The target is chorismate mutase from Mesoaciditogaceae.

Target sequence: MKSLKAIRGAIFVDEDTPEEIKRRTLQLMEKIYTANSMGDEEVVAVVFSVTKGIRSFNPATAFRESGHDLPLMCLQEADFEGAPLMVVRVMILANSEKSVNVYENGALSLKNGGRK

Starting nanobody, numbered sequentially like the target: QVQLQESGGGLVQAGGSLRLSCAASGRTSSITAIGWFRQAPGKEREFVATISVSSGIEYYTDSVKGRFTISRDNAKNTVYLQMNSLKPDDTAVYYCAALAHVRTPSGRYIWKRYWGQGTQVTVSS

In silico complex, binder last:
């Protein structure tokens, strides 16, 4: 039964260039959509965040340009000492039967968002 | 602009210990953090640990907390990963990675991650 879910994901990027940010953002979103059998009609909103070190391109723009006309936002993450940098994170609010979180290009270890 | 050389990998029995080293050279003043990722056969690369050059603050993935310790040589751009209580699941190629704030040809400063070639760690029963 579908209900409103918060589906999360993260991916490391290796360089602050538009090509790398676009590629990694789309890699992450394709995996999330596939893992959750998702279509845009179920999606209420998509919120991206970026850590320090990501400035050259907006992940939300990358997702919109790939053909997704949705409510999108991109936020700057708080800059806590010691936290891994060069990470794109996403939270998708969607009416879904599933809530499968996805972690790519090294981000598997960031599954709980740094919580203890 | 940054070169990384790992050493210290090898074969060890479960429960044993290894110490990995990563020596950085080149434009080492641009490095802000050095750490480790690993990749097991057929799996995606995963983050293991990092240490901030300026603050010394350490960050570990949950699966290695309490068993692995990252440290830095005060006089050198060398980082160590002490791996204790090793398990077969720790078997992987371990890559040193350095995060640096580097100048592009256009004069902008950007963040870039540099990688070593990797060192194999095999934990057997």
């Amino acid at each position: 039964m579908k209900s409103l879910k918060a589906i999360r994901g993260a991916i490391f990027v290796d360089e602050d260039t538009p090509e790398e940010i676009k590629r990694r953002t789309l890699q992450l979103m394709e995996k999330i959509y596939t893992a959750n059998s998702m279509g845009d009609e179920e999606v209420v909103a998509v919120v991206f965040s970026v850590t320090k070190g990501i400035r050259s391109f907006n992940p939300a723009t990358a997702f919109r340009e790939s053909g997704h006309d949705l409510p999108l936002m991109c936020l700057q993450e708080a800059d806590f000492e010691g936290a891994p940098l060069m990470v794109v994170r996403v939270m998708i609010l969607a009416n879904s039967e599933k809530s499968v979180n996805v972690y790519e290009n090294g981000a598997l270890s960031l599954k709980n968002g740094g919580r203890k | 602009q940054v070169q990384l050389q790992e050493s210290g990998g090898g074969l060890v029995q479960a429960g044993g210990s290894l110490r990995l080293s990563c020596a950085a050279s080149g434009r080492t003043s641009s490095i802000t953090a050095i750490g480790w990722f690993r990749q097991a056969p057929g799996k995606e690369r995963e983050f293991v640990a990092t240490i901030s050059v300026s603050s010394g603050i350490e960050y570990y993935t949950d699966s290695v907390k309490g068993r692995f310790t990252i440290s830095r040589d005060n006089a050198k751009n060398t980082v160590y990963l002490q791996m204790n209580s090793l398990k077969p699941d720790d078997t992987a190629v371990y890559y040193c990675a350095a995060l640096a704030h580097v100048r592009t040809p256009s004069g902008r400063y950007i963040w870039k991650r540099y990688w070593g070639q990797g060192t194999q760690v095999t934990v057997s029963s």

Every structure and binding effect described here is a computed prediction, not a measurement.

We begin with S55A, in the binder's CDR2, where the serine makes no lasting contact with the target. Under S55A, predicted binding is essentially unaffected. The alanine makes no lasting contact either, so the lost hydroxyl probably contributed little. We keep the starting design.

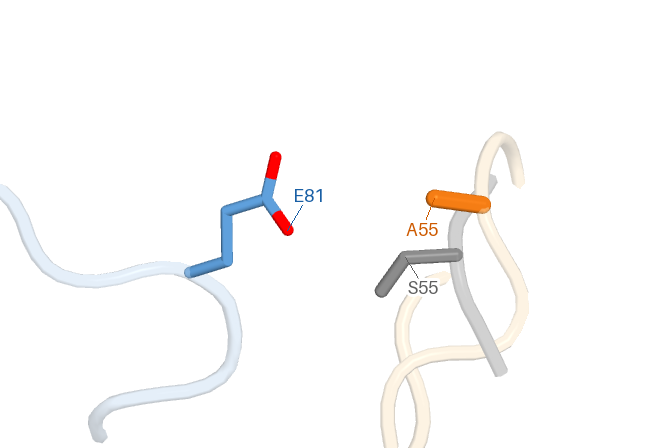
S55A near target E81, with the old side chain in gray, the new one in orange and target residues in blue. Dashes in these pictures mark polar contacts in a single prediction; the description keeps to bonds found in a majority of the models.

Next comes R108P, at a CDR3 arginine that does not consistently touch the target. If we introduce R108P, what we expect to see is steady binding. Proline also stays off the target, and the loop appears to tolerate its more constrained backbone. The starting design remains our reference.

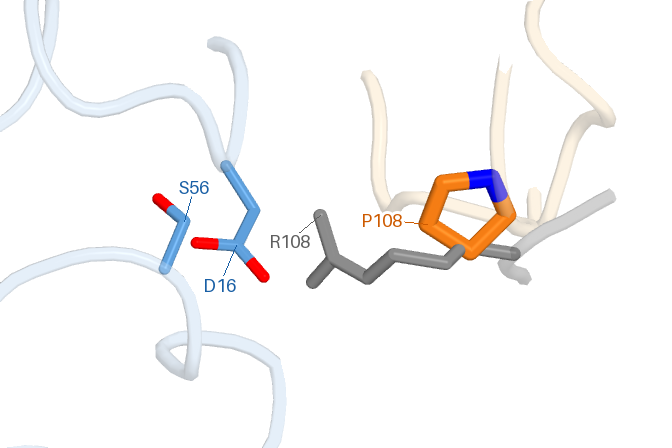
R108P, shown with target D16 and S56.

The third round combines T32E in CDR1 with S52R and E58T in CDR2, none of whose original residues has a stable contact. Here's the takeaway for this trio: predicted binding improves. Binder R52 now lies against target G82 and L85 and hydrogen-bonds to the backbone of target A83, while E32 and T58 remain out of contact. Nearby, binder F47 and T61 let go of target S109. Arginine's reach makes it the likeliest contributor, though this round cannot separate the changes. All three carry forward into the best design so far.

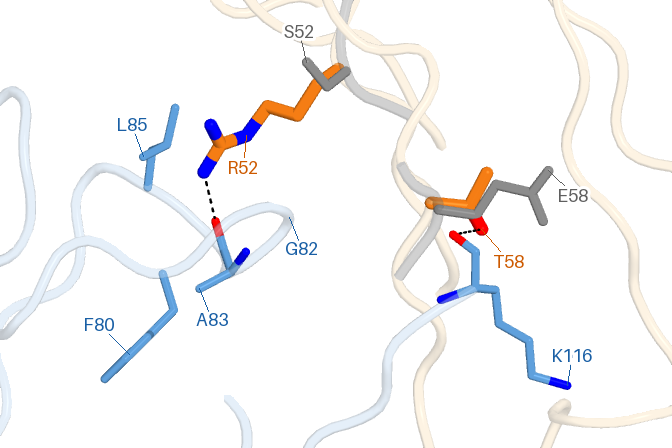
S52R and E58T, with target F80, G82, A83, L85 and K116.

A change is now made in CDR3: W111R. The tryptophan rests against target K52, G53, L85 and M86, and shares a backbone hydrogen bond with target D16. The predicted outcome for binding is a steep decline. The binder adopts a different pose, with R111 forming a salt bridge to target D14 and touching F12, M86 and the N105 backbone. A flexible, charged side chain is probably a poor substitute for a broad ring on this largely nonpolar patch. W111 stays.

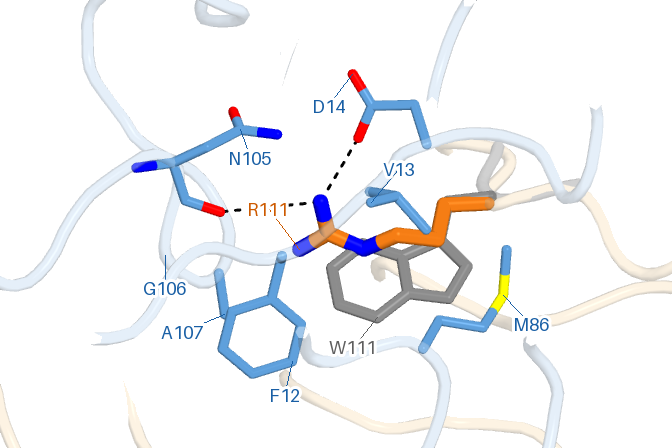
W111R with target F12, D14, M86 and N105, the old binder laid onto the new pose.

Now consider T50V, R52K and I57L, all in CDR2. T50 only grazes target G82, R52 holds the target's G82, A83 and L85, and I57 leans on target E81. Under these changes, modelled binding is worse. L57 still meets E81, but V50 has no stable contact and K52 merely brushes A83 and L85. Binder F47 also loses target F12 and G106, and Y59 loses P84. Lysine may preserve arginine's charge without its hydrogen-bonding geometry, although the other changes could share the blame. We keep none of them.

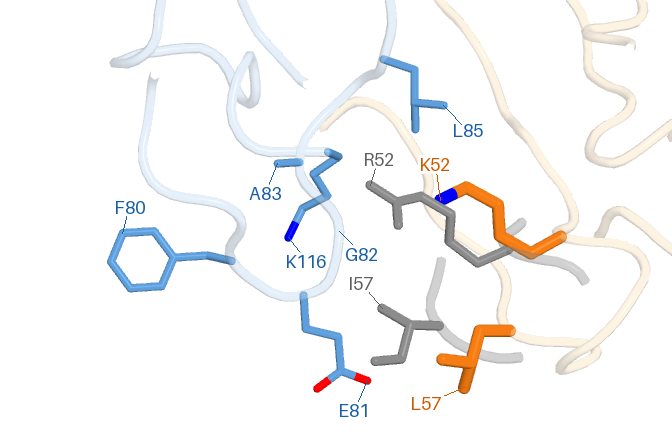
R52K and I57L, with target E81, G82, A83 and L85.

R52M alters only the arginine that spans target G82, A83 and L85. If we introduce it, what we expect to see is much looser binding. Methionine finds no lasting contact, and binder F47 and Y59 lose the same partners as in the previous round. Length alone is evidently insufficient: arginine's guanidinium group seems to anchor CDR2 and help seat the neighboring framework. We retain R52.

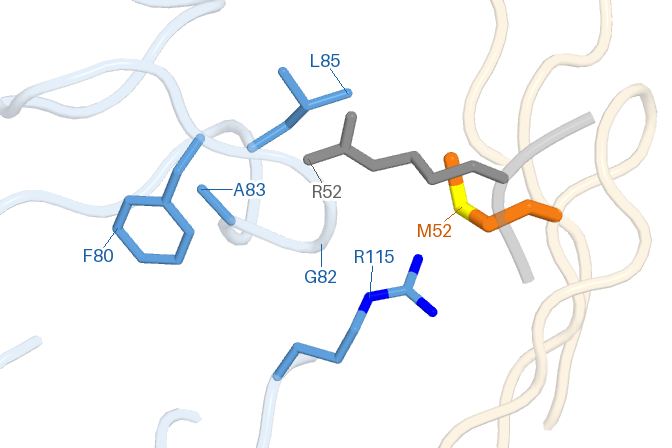
R52M, with target F80, G82, A83 and L85.

We return to CDR3 for L99K, where the leucine nestles against target L85 and M86. Here's the takeaway for L99K: predicted binding deteriorates sharply. No reliable pose emerges, so there are no new contacts to read. A plausible cause is the cost of burying a charge against hydrophobic side chains. L99 stays.

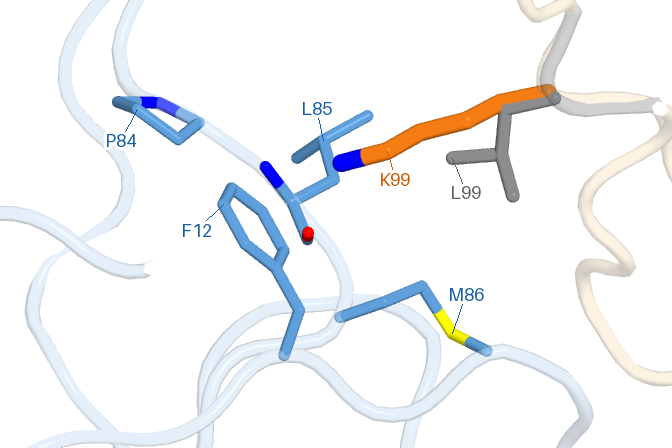
L99K laid onto the earlier design's pose, with target F12, P84, L85 and M86.

Another change is made to CDR2: I57S, at the isoleucine resting on target E81. The computed outcome for binding is an improvement. Serine still touches E81, and binder R52 gains a salt bridge with target D79. A smaller, polar neighbor may suit this acidic loop and give the arginine room to reach the aspartate. S57 joins the best design so far.

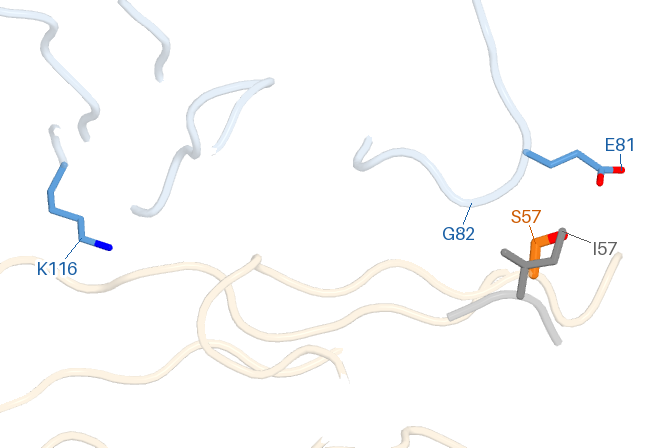
I57S, with target E81, G82 and K116.

R113T replaces a CDR3 arginine that hydrogen-bonds to the backbone of target V13 and holds target D14 through packing, a backbone hydrogen bond and a salt bridge. Under R113T, predicted binding is far worse, and the binder cannot be placed with confidence. Threonine is short and uncharged, so it presumably can neither pair with the aspartate's charge nor match arginine's reach. We keep R113.

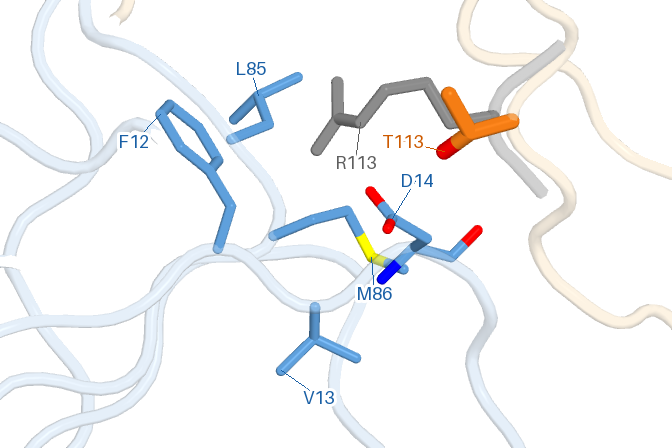
R113T laid onto the earlier design's pose, with target F12, V13 and D14.

The next round pairs Y59W in CDR2 with W111Q in CDR3. Y59 covers target G82, A83 and P84, while W111 covers target K52, G53, L85 and M86. If we introduce both, what we expect to see is looser binding. W59 keeps the tyrosine's contacts and extends to target G113, G114 and R115. Q111 preserves the backbone hydrogen bond to target D16 but packs only against M86. Given W111R, losing the ring at 111 is the likelier cause, though W59 is never tested alone. Neither change is kept.

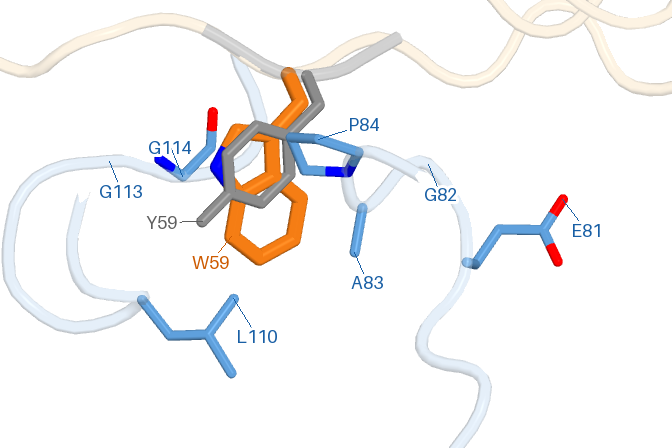
Y59W, with target G82, A83, P84, G113 and G114.

Now take A33S in CDR1 with I110K in CDR3. The alanine has no stable contact, and the isoleucine lies against target E15 and D16. Here's the takeaway for this pair: predicted binding improves. S33 stays off the target, whereas K110 forms a salt bridge with target E15 and packs against D16 and T17. Binder F47 and T61 regain target S109, and F47 shifts from target L108 to L110. Lysine's positive charge plausibly suits this acidic stretch, though an indirect effect of S33 is possible. Both enter the best design so far.

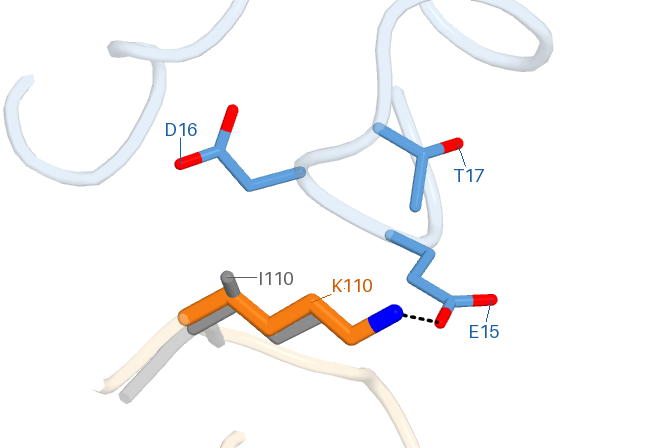
I110K, with target E15, D16 and T17.

Three changes are made together: R52A, K112L and R113Y. Binder R52 pairs with target D79 and holds G82 to L85, K112 in CDR3 rests on target E15, and R113 grips target V13 and D14. The predicted outcome for binding is a severe decline, with no trustworthy pose. Each change removes a positive charge beside an acidic target residue. Earlier rounds suggest that losing either arginine could suffice, so we learn little about L112 itself. All are discarded.

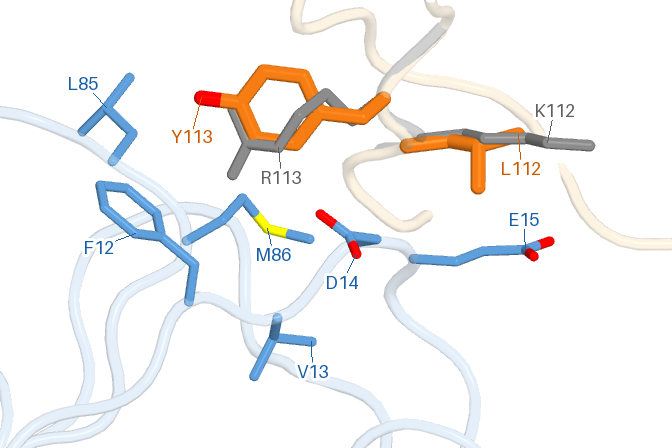
R113Y and K112L laid onto the earlier design's pose, with target V13, D14 and E15.

K110Y replaces the binder lysine that pairs with target E15 and touches D16 and T17. Under K110Y, modelled binding is worse. Tyrosine hydrogen-bonds to E15 and packs against E15 and D16, but the salt bridge and the T17 contact disappear. So do the framework's contacts with target S109 and L110. Since S33 is still present, this supports the value of lysine itself, probably through its charge. K110 stays.

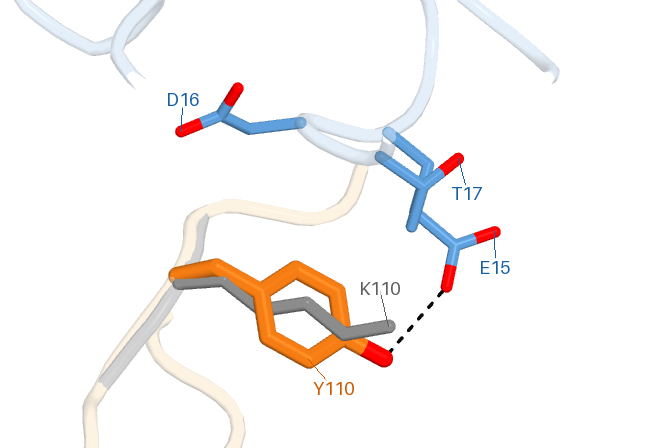
K110Y, with target E15, D16 and T17.

With K112F, we alter a binder lysine whose only contact is packing against target E15. If we introduce it, what we expect to see is far looser binding, with no dependable pose. That modest contact does not explain so large an effect. The lysine may offer broader electrostatic attraction to the acidic loop, or help CDR3 hold its shape. We retain K112.

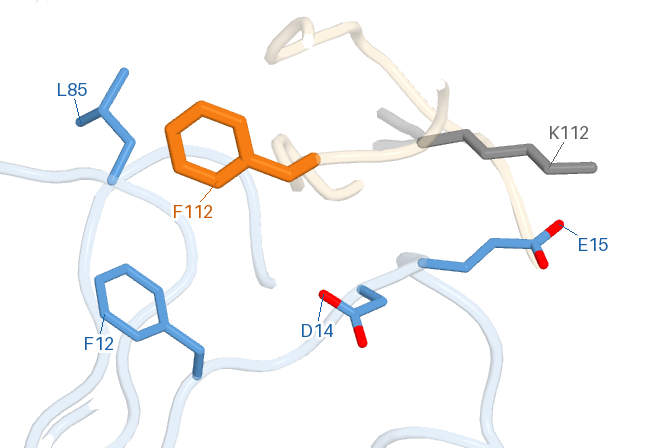
K112F laid onto the earlier design's pose, with target F12, D14, E15 and L85.

Consider R52N, L99I and R113H together. The original residues engage, respectively, the target's D79 to L85 loop, its L85 and M86, and its V13 and D14. Here's the takeaway for this set: predicted binding deteriorates greatly. The pose changes, leaving N52 without a stable contact, I99 against target L108 and L110, and H113 against target L108, hydrogen-bonded to its backbone. Losing both arginine anchors probably releases the original arrangement, so L99I cannot be judged separately. None is kept.

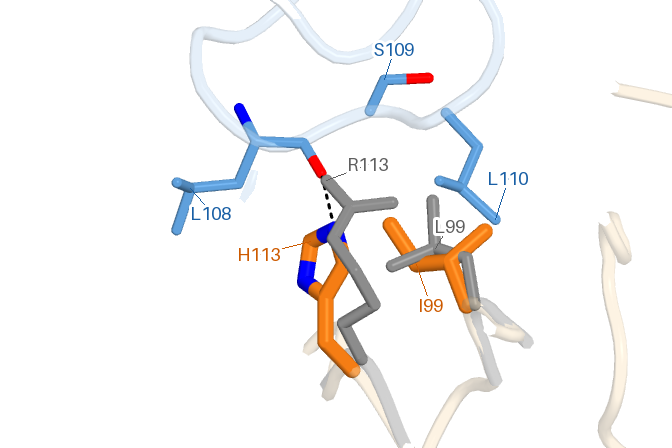
R113H and L99I with target L108, S109 and L110, the old binder laid onto the new pose.

The best design overall carries T32E, A33S, S52R, I57S, E58T and I110K. It is predicted to bind far better than the starting nanobody, with a confidently modelled interface.

Final sequence: QVQLQESGGGLVQAGGSLRLSCAASGRTSSIESIGWFRQAPGKEREFVATIRVSSGSTYYTDSVKGRFTISRDNAKNTVYLQMNSLKPDDTAVYYCAALAHVRTPSGRYKWKRYWGQGTQVTVSS

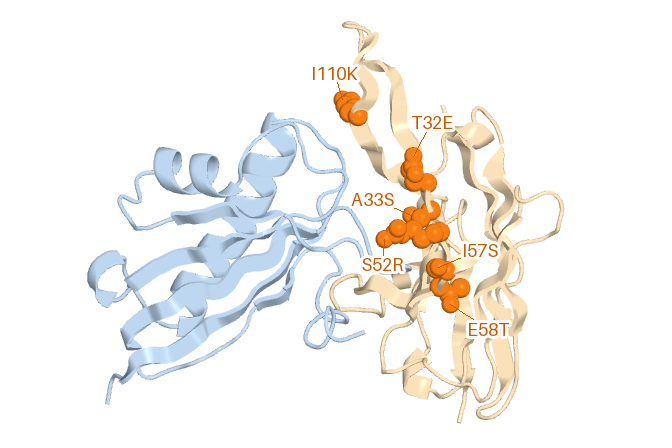
The final complex, with the target in pale blue, the binder in pale orange and side chains that differ from the start as orange spheres.

What does this target want from a binder? The predictions favor positive side chains facing its acidic loops. In CDR3, that means arginine at 113 for target D14, and lysine at 110 and 112 beside target E15. In CDR2, it means arginine at 52, reaching target D79 and the A83 backbone, with a small polar residue at 57 beside target E81.

Between those loops, the predictions favor hydrophobic cover for target L85 and M86, supplied by binder L99 and W111. Binder Y59 sits over target G82 and P84, while framework F37 and F47 meet target F12, and the R45 and F47 backbones bond to target G106. These framework positions are never varied, so their importance is inferred from contacts alone.

The predictions argue against putting charge at binder 99 or 111, replacing either anchoring arginine, or trading the lysines at 110 and 112 for aromatic rings. Positions 55 and 108, which make no lasting contact, tolerate the substitutions tried but show no predicted gain from them.